# Changing a nanobody against a bacterial cytoplasmic protein

The target is a bacterial cytoplasmic protein, or possibly one domain of it: MSIHADPVKVAPQMYKALLENQRVRVLEARVKPGVTAPMHSHPGSVVYFLADSKAKFTFPDGKTEVIEAKAGHVMWFDHLAHSVEDLGTHEAHVLIIELKH

The starting nanobody, numbered sequentially along its chain: DVQLVESGGGLVQAGGSLRVSCAASGRSASSLAMGWFRQAPGKEREFVAAIDGNRGNTYYADSVKGRFTISRDSAKNTVYLQMNSLKPEDTAVYYCAASRFSWLPNPDEAERYAYWGQGTQVTVSS

Folding the sequences together gives this model.
């Protein structure tokens, strides 16, 4: 049993598909301070931070991790499932480039 | 999931050198932040070195700076720890670890790493 919860379906107010083809899907994510995006999953992805961000990730096993990044930062996320709480003082704003292969 | 296998441990005289390797399996393993930790008998596991998956920035514990070098061969999905000027205090089991992410704000914290190898023994005799 794997978690396969599409962020666009479970949190449509926070995740918007900007582009999709057979190789990639590009999402724009916006999460307001103090708000939690409920549990959802991504394949391996490139994440581009459009604004300063501080977020608490909670994984299916209950473990947590805090990621803090400046606007302009780019990083790779291995495939994962998580919920995301914005711990920042401003809206978290990222592009997520999901790789389908 | 990522699987990590360390190799290259052994017995070496103080002042000598040794290179340990960590072969990573899994799609995109070369894109992950990876690190080395060590545990000596009767001590807690401690951070040694880390390398990120973004631009290959490296981080070192103070006790090994200038003596140890972490590097990555992305074509082989392998991370190396070159250990020079070894001291008896470096004797430990050396563990390779990998993050779910290409970059970590606190690469020296073991809880930041999702995947762990089983370790390779390094013994430095005086």
């Amino acid at each position: 049993m794997s978690i396969h919860a599409d962020p666009v379906k479970v949190a449509p107010q926070m995740y918007k598909a900007l582009l999709e083809n057979q190789r990639v899907r590009v999402l724009e994510a916006r999460v307001k301070p103090g708000v939690t995006a409920p549990m959802h999953s991504h394949p391996g992805s490139v994440v581009y931070f459009l604004a300063d961000s501080k977020a608490k990730f909670t994984f299916p096993d209950g473990k947590t991790e805090v990621i803090e990044a400046k606007a302009g930062h780019v990083m790779w996320f291995d495939h994962l499932a998580h919920s995301v709480e914005d711990l920042g003082t401003h809206e978290a704003h990222v592009l997520i480039i999901e790789l389908k292969h | 999931d990522v699987q990590l296998v360390e190799s290259g441990g052994g017995l070496v005289q103080a002042g000598g050198s040794l290179r340990v390797s960590c072969a990573a399996s899994g799609r995109s393993a070369s894109s992950l932040a990876m690190g080395w930790f060590r545990q000596a008998p009767g001590k807690e596991r401690e951070f040694v070195a880390a390398i990120d998956g973004n631009r290959g920035n490296t981080y070192y514990a103070d006790s090994v700076k200038g003596r140890f070098t972490i590097s990555r061969d992305s074509a082989k999905n392998t991370v190396y720890l070159q250990m020079n000027s070894l001291k008896p205090e470096d004797t430990a089991v050396y563990y390779c670890a990998a993050s779910r992410f290409s970059w970590l704000p606190n690469p020296d914290e073991a809880e930041r790493y999702a995947y762990w190898g089983q370790g390779t023994q390094v013994t430095v005799s005086s």

All structures and binding outcomes here are computer predictions, with nothing measured at the bench.

## Step 1: S31N, R100Y, F101L

In the binder's CDR1, S31 rests on target W76. In CDR3, R100 lies against target F59 and makes a backbone hydrogen bond with D78, while F101 sits among target F57, I67, M75, F77 and L80.

Predicted affinity falls steeply, and no reliable pose emerges. A smaller leucine may underfill the hydrophobic patch, but the three changes cannot be separated.

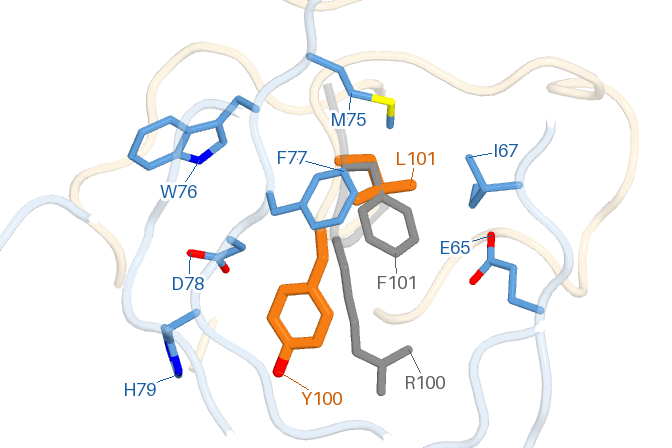
F101L and R100Y overlaid on the earlier pose near target E65, I67 and M75 to H79, with old side chains gray, new ones orange and target residues blue. Only one of the repeated predictions is pictured each time, with dashes for its possible hydrogen bonds; a bond that most other predictions lack is treated as absent in the text.

## Step 2: L32F, N54Y, S102F

Binder L32 grazes target W76 and D78, and N54, in CDR2, hydrogen-bonds to the backbone of target V74. Binder S102 lies against W76 and bonds to its backbone through both main chain and side chain.

The variant is far inferior by the score and has no trustworthy pose. Aromatic rings may be too bulky for these close approaches to a target strand.

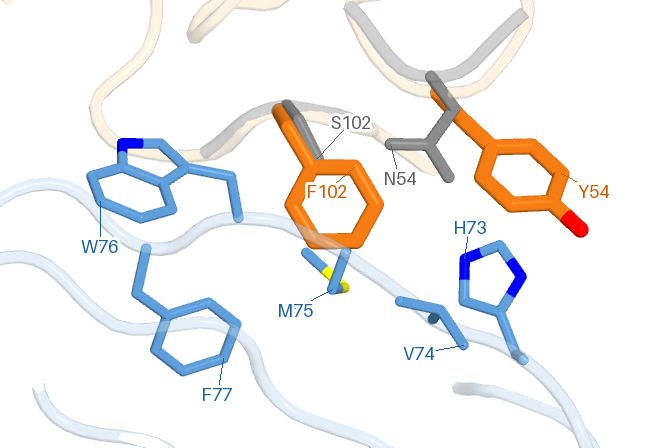
S102F and N54Y overlaid on the earlier pose beside target H73 to F77.

## Step 3: S31N, F101Y

Binder S31 touches target W76, and F101 occupies the hydrophobic patch around target M75 and F77.

Predicted affinity rises, making this the incumbent, the best design so far. N31 still touches W76. Y101 keeps most of the packing, loses L80 and hydrogen-bonds to target E65, so its hydroxyl plausibly suits the patch's polar rim. Meanwhile, binder R27 reaches target H79 and binder S28 leaves W76.

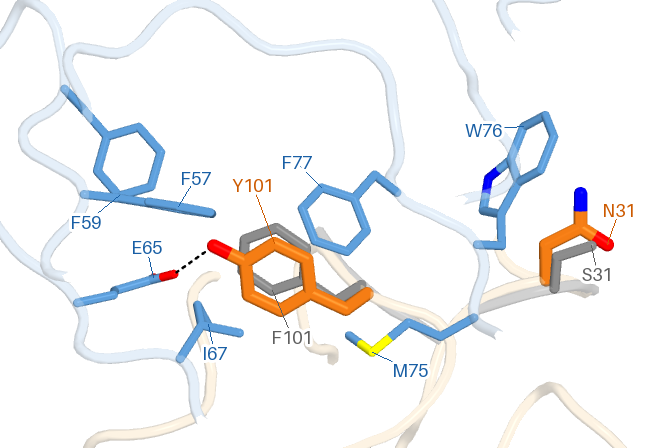
F101Y and S31N with target F57, F59, E65, I67, W76 and their neighbors.

## Step 4: L32F, S102R

Binder L32 now rests on target D78, and S102 holds the backbone of target W76.

A large fall in predicted affinity follows, with no dependable pose. Both replacements are bigger, so either could crowd the interface.

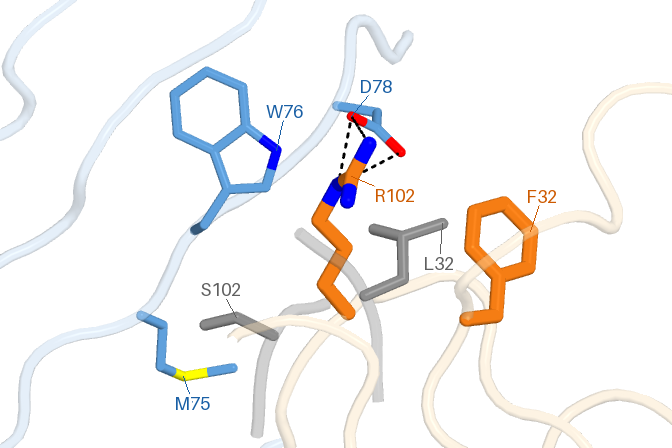
S102R and L32F beside target M75, W76 and D78.

## Step 5: R100S

Besides its contacts with target F59 and D78, the incumbent's R100 forms a salt bridge with target E65.

This change alone sends predicted affinity sharply down and leaves the pose uncertain. Serine could keep a backbone bond, so the arginine side chain, with its length and charge, probably matters.

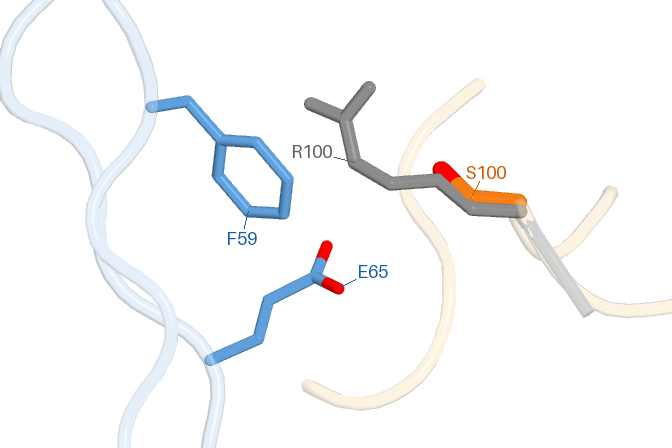
R100S overlaid on the earlier pose near target F59 and E65.

## Step 6: R27T, N106H, A110E

Binder R27 pairs with target D78 and touches H79. In CDR3, N106 and A110 have no lasting target contact.

The result is superior by the score, and all three changes carry forward. T27 hydrogen-bonds to D78, H106 brushes target E68, and E110 makes no consistent contact. Trading a salt bridge for a hydrogen bond does not obviously explain the gain.

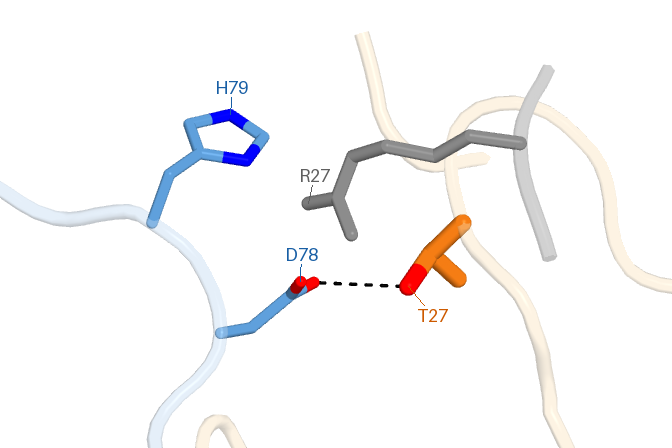
R27T beside target D78 and H79.

## Step 7: R100K, S102F

Binder R100 engages target F59, E65 and D78, while S102 bonds to target W76.

Predicted affinity drops heavily, and the binder cannot be placed with confidence. Lysine preserves the charge, but the accompanying phenylalanine prevents a verdict on it.

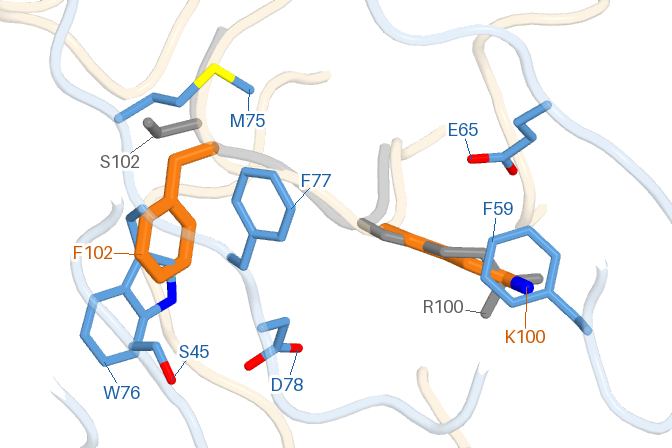
S102F and R100K overlaid on the earlier pose near target F59, E65, W76 and D78.

## Step 8: Y101I, R112Y

Binder Y101 fills the hydrophobic patch and bonds to target E65. R112, in CDR3, bonds to the backbone of target V66 and forms a salt bridge with E68.

Predicted affinity holds roughly level, and the incumbent stays. I101 packs against I67, M75 and F77, while Y112 rests on V66 and hydrogen-bonds to E68. Binder R100 loses its salt bridge but gains packing on D78, and both its backbone and binder S99 bond to E65. These replacement contacts may offset the losses.

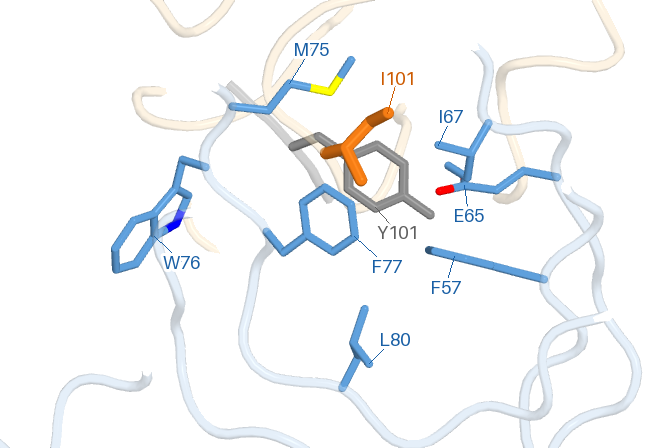
Y101I among target F57, E65, I67, M75, F77 and their neighbors.

## Step 9: S102F

Binder S102 sits tightly against target W76, its hydroxyl bonded to the backbone.

The variant is markedly inferior by the score, with no credible pose. Phenylalanine lacks the hydroxyl and probably cannot fit. This change alone could account for the losses in steps 2 and 7.

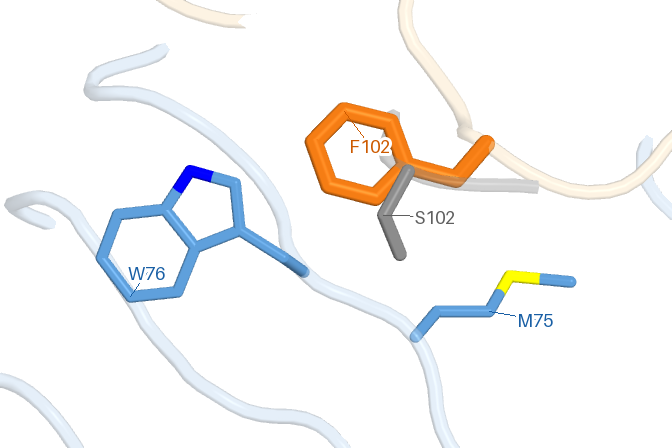
S102F beside target M75 and W76.

## Step 10: Y101F

This reversion removes the hydroxyl that links binder Y101 to target E65.

Predicted affinity falls. F101 fills the patch and regains L80, but only packs against E65, and binder R112 loses its salt bridge with target E68. This supports a role for the hydroxyl in step 3's gain.

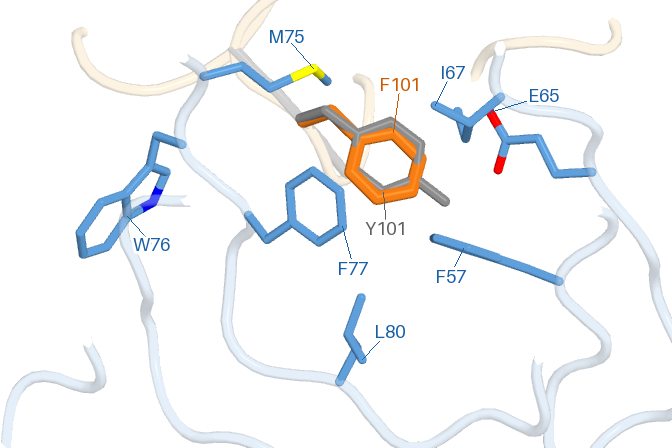
Y101F among target F57, E65, I67, M75, F77 and L80.

## Step 11: N31L, S102G, R112Y

Binder N31 has no stable contact at this stage, S102 grips target W76, and R112 holds target V66 and E68.

By the score, the variant is greatly inferior. L31 packs against W76, but Y112 only skims V66, and G102 retains just the main-chain bond. Smallness alone may be insufficient at 102, although the other changes cloud that inference.

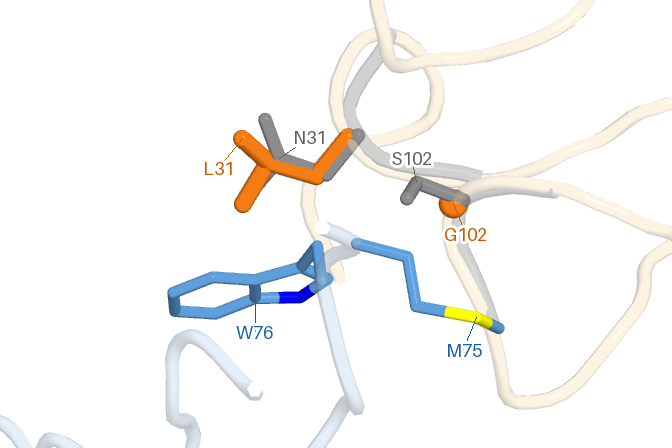
S102G and N31L beside target M75 and W76.

## Step 12: H106N

Binder H106, only lightly in contact with target E68, returns to asparagine.

Predicted affinity is essentially unchanged, so the incumbent keeps histidine. N106 has no persistent contact, and this position probably contributed little to step 6.

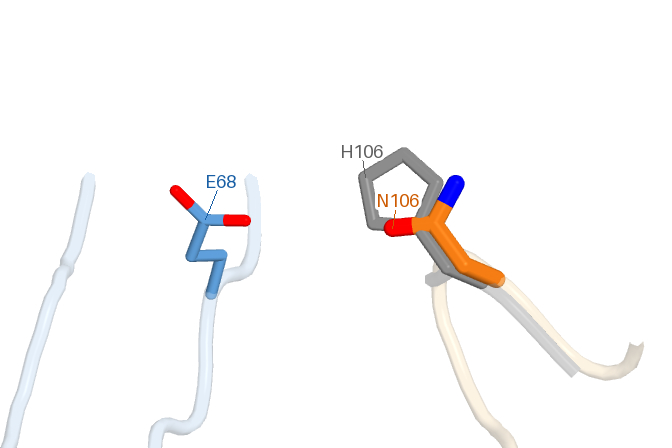
H106N near target E68.

## Step 13: N54R

The short amide of binder N54 hydrogen-bonds to the backbone of target V74.

Predicted affinity falls a long way. R54 loses that bond and merely brushes target H73. Elsewhere, binder Y101 gains packing on target E65, and R112 loses its E68 salt bridge. Arginine is probably too long to bond where asparagine does.

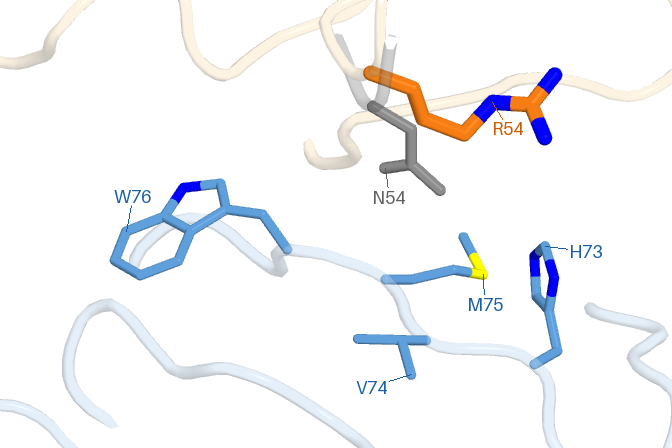
N54R beside target H73 to W76.

## Step 14: T27Y, R100M, S102L

Binder T27 bonds to target D78, R100 pairs with target E65, and S102 bonds to target W76.

The combination is far inferior by the score and yields no convincing pose. Methionine and leucine cannot reproduce the polar side-chain bonds they replace, a likely cause.

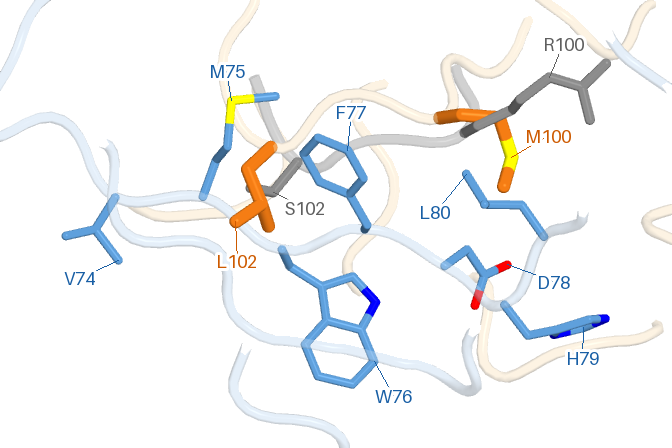
R100M and S102L overlaid on the earlier pose along target V74 to L80.

## Step 15: S28T

Binder S28, in CDR1, has no sustained contact with the target.

Predicted affinity rises, and T28 joins the incumbent. It has no sustained contact either, so the interface offers no explanation. The branched side chain might steady the loop.

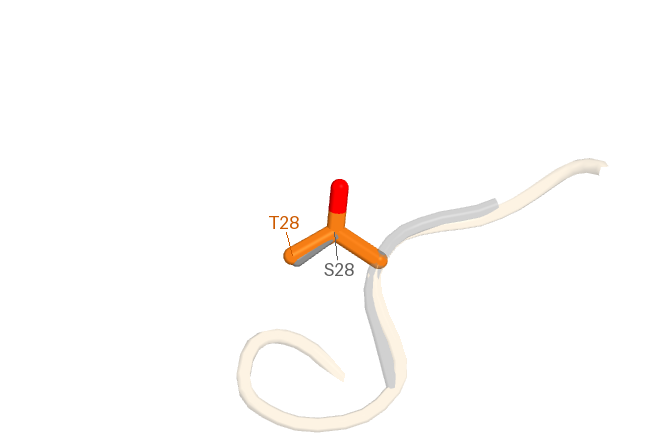
S28T, with no target residue near enough to draw.

## Step 16: N31F, N54I, R100M

Binder N31 grazes target W76, N54 bonds to target V74, and R100 engages target F59, E65 and D78.

Predicted affinity plunges, and no firm pose remains. Hydrophobic side chains remove polar bonding at both 54 and 100, positions already sensitive to single changes.

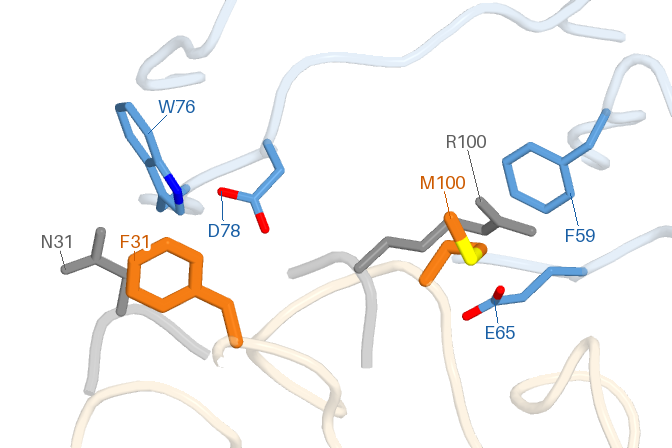
R100M and N31F near target F59, E65, W76 and D78.

## Step 17: T27N, Y101E

Binder T27 bonds to target D78, while Y101 covers the hydrophobic patch.

The pair is much inferior by the score, with its pose unresolved. Glutamate is the likelier cause, since it would bring negative charge among nonpolar residues and close to target E65.

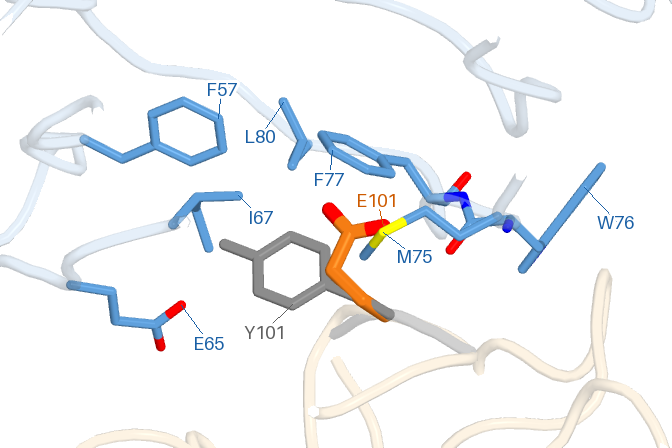
Y101E overlaid on the earlier pose among target F57, E65, I67, M75 and F77.

## Step 18: T27I, R112F

Binder T27 hydrogen-bonds to target D78, and R112 bonds to target V66 and E68.

Predicted affinity falls. I27 hardly reaches D78, and F112 lies against V66 and I67. The new packing apparently fails to repay the polar bonds lost at the two sites.

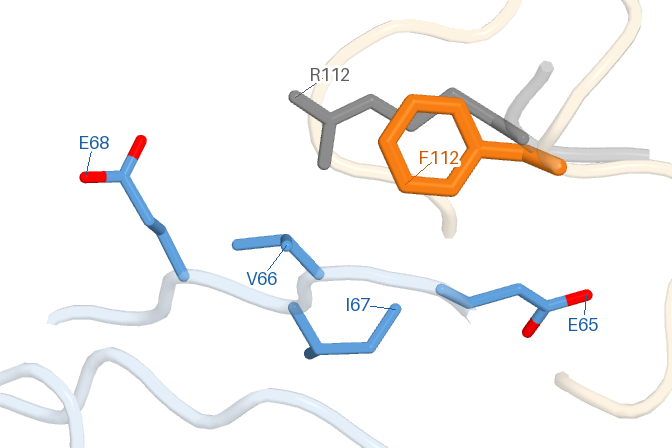
R112F beside target E65 to E68.

## Step 19: R112K

Binder R112 reaches both the backbone of target V66 and the carboxylate of E68.

Lysine is inferior by the score. K112 keeps the V66 bond but loses the salt bridge, while binder N31 gains packing on target W76. Arginine's broad guanidinium group probably spans two partners more easily than a single amine can.

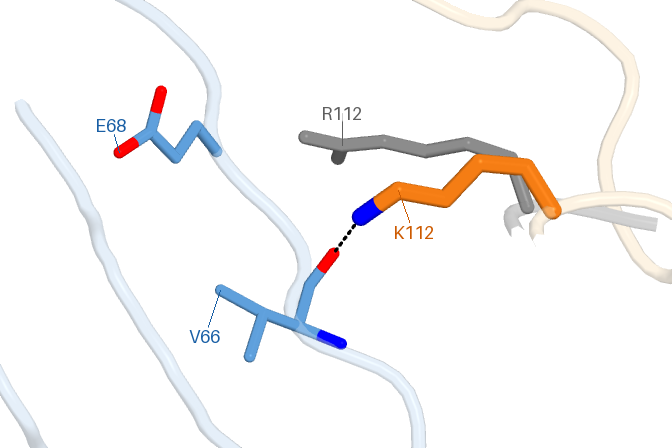
R112K near target V66 and E68.

## What the target wants

The best design overall carries R27T, S28T, S31N, F101Y, N106H and A110E. It has a confidently modelled interface and far higher predicted affinity than the start.

Its sequence is: DVQLVESGGGLVQAGGSLRVSCAASGTTASNLAMGWFRQAPGKEREFVAAIDGNRGNTYYADSVKGRFTISRDSAKNTVYLQMNSLKPEDTAVYYCAASRYSWLPHPDEEERYAYWGQGTQVTVSS

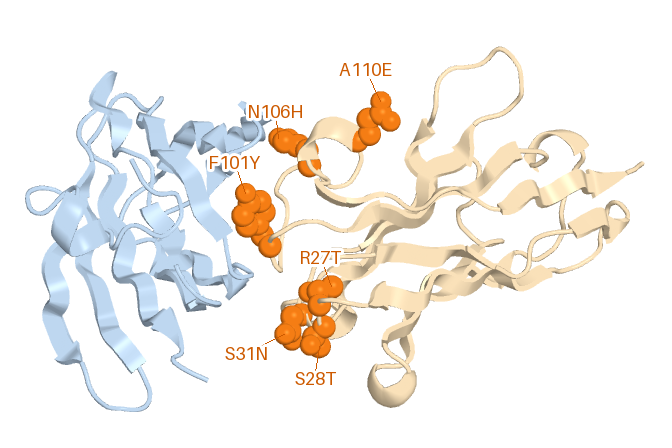
The final complex, with the target pale blue, the binder pale orange and side chains that differ from the start as orange spheres.

The predictions favor a CDR3 that lies along the target strand bearing M75 to F77, combining hydrophobic packing with backbone hydrogen bonds. At binder position 100 they favor arginine, reaching target F59 and E65. At 101 they favor tyrosine, which covers F57, I67, M75 and F77 while bonding to E65, although isoleucine is tolerated alongside Y112. Position 102 appears to need serine's small size and hydroxyl against W76. Binder W103 packs against target H73 and M75, but its importance is untested.

Around this core, the predictions favor binder N54 for the V74 backbone and R112 for V66 and E68. Binder T27 and L32 meet target D78, though neither is tested alone, and T28 helps for reasons the contacts do not reveal.

The predictions disfavor bulk at 102, shortening R100 to serine, a long side chain at 54 and, less certainly, negative charge at 101 or purely hydrophobic replacements for the polar contacts.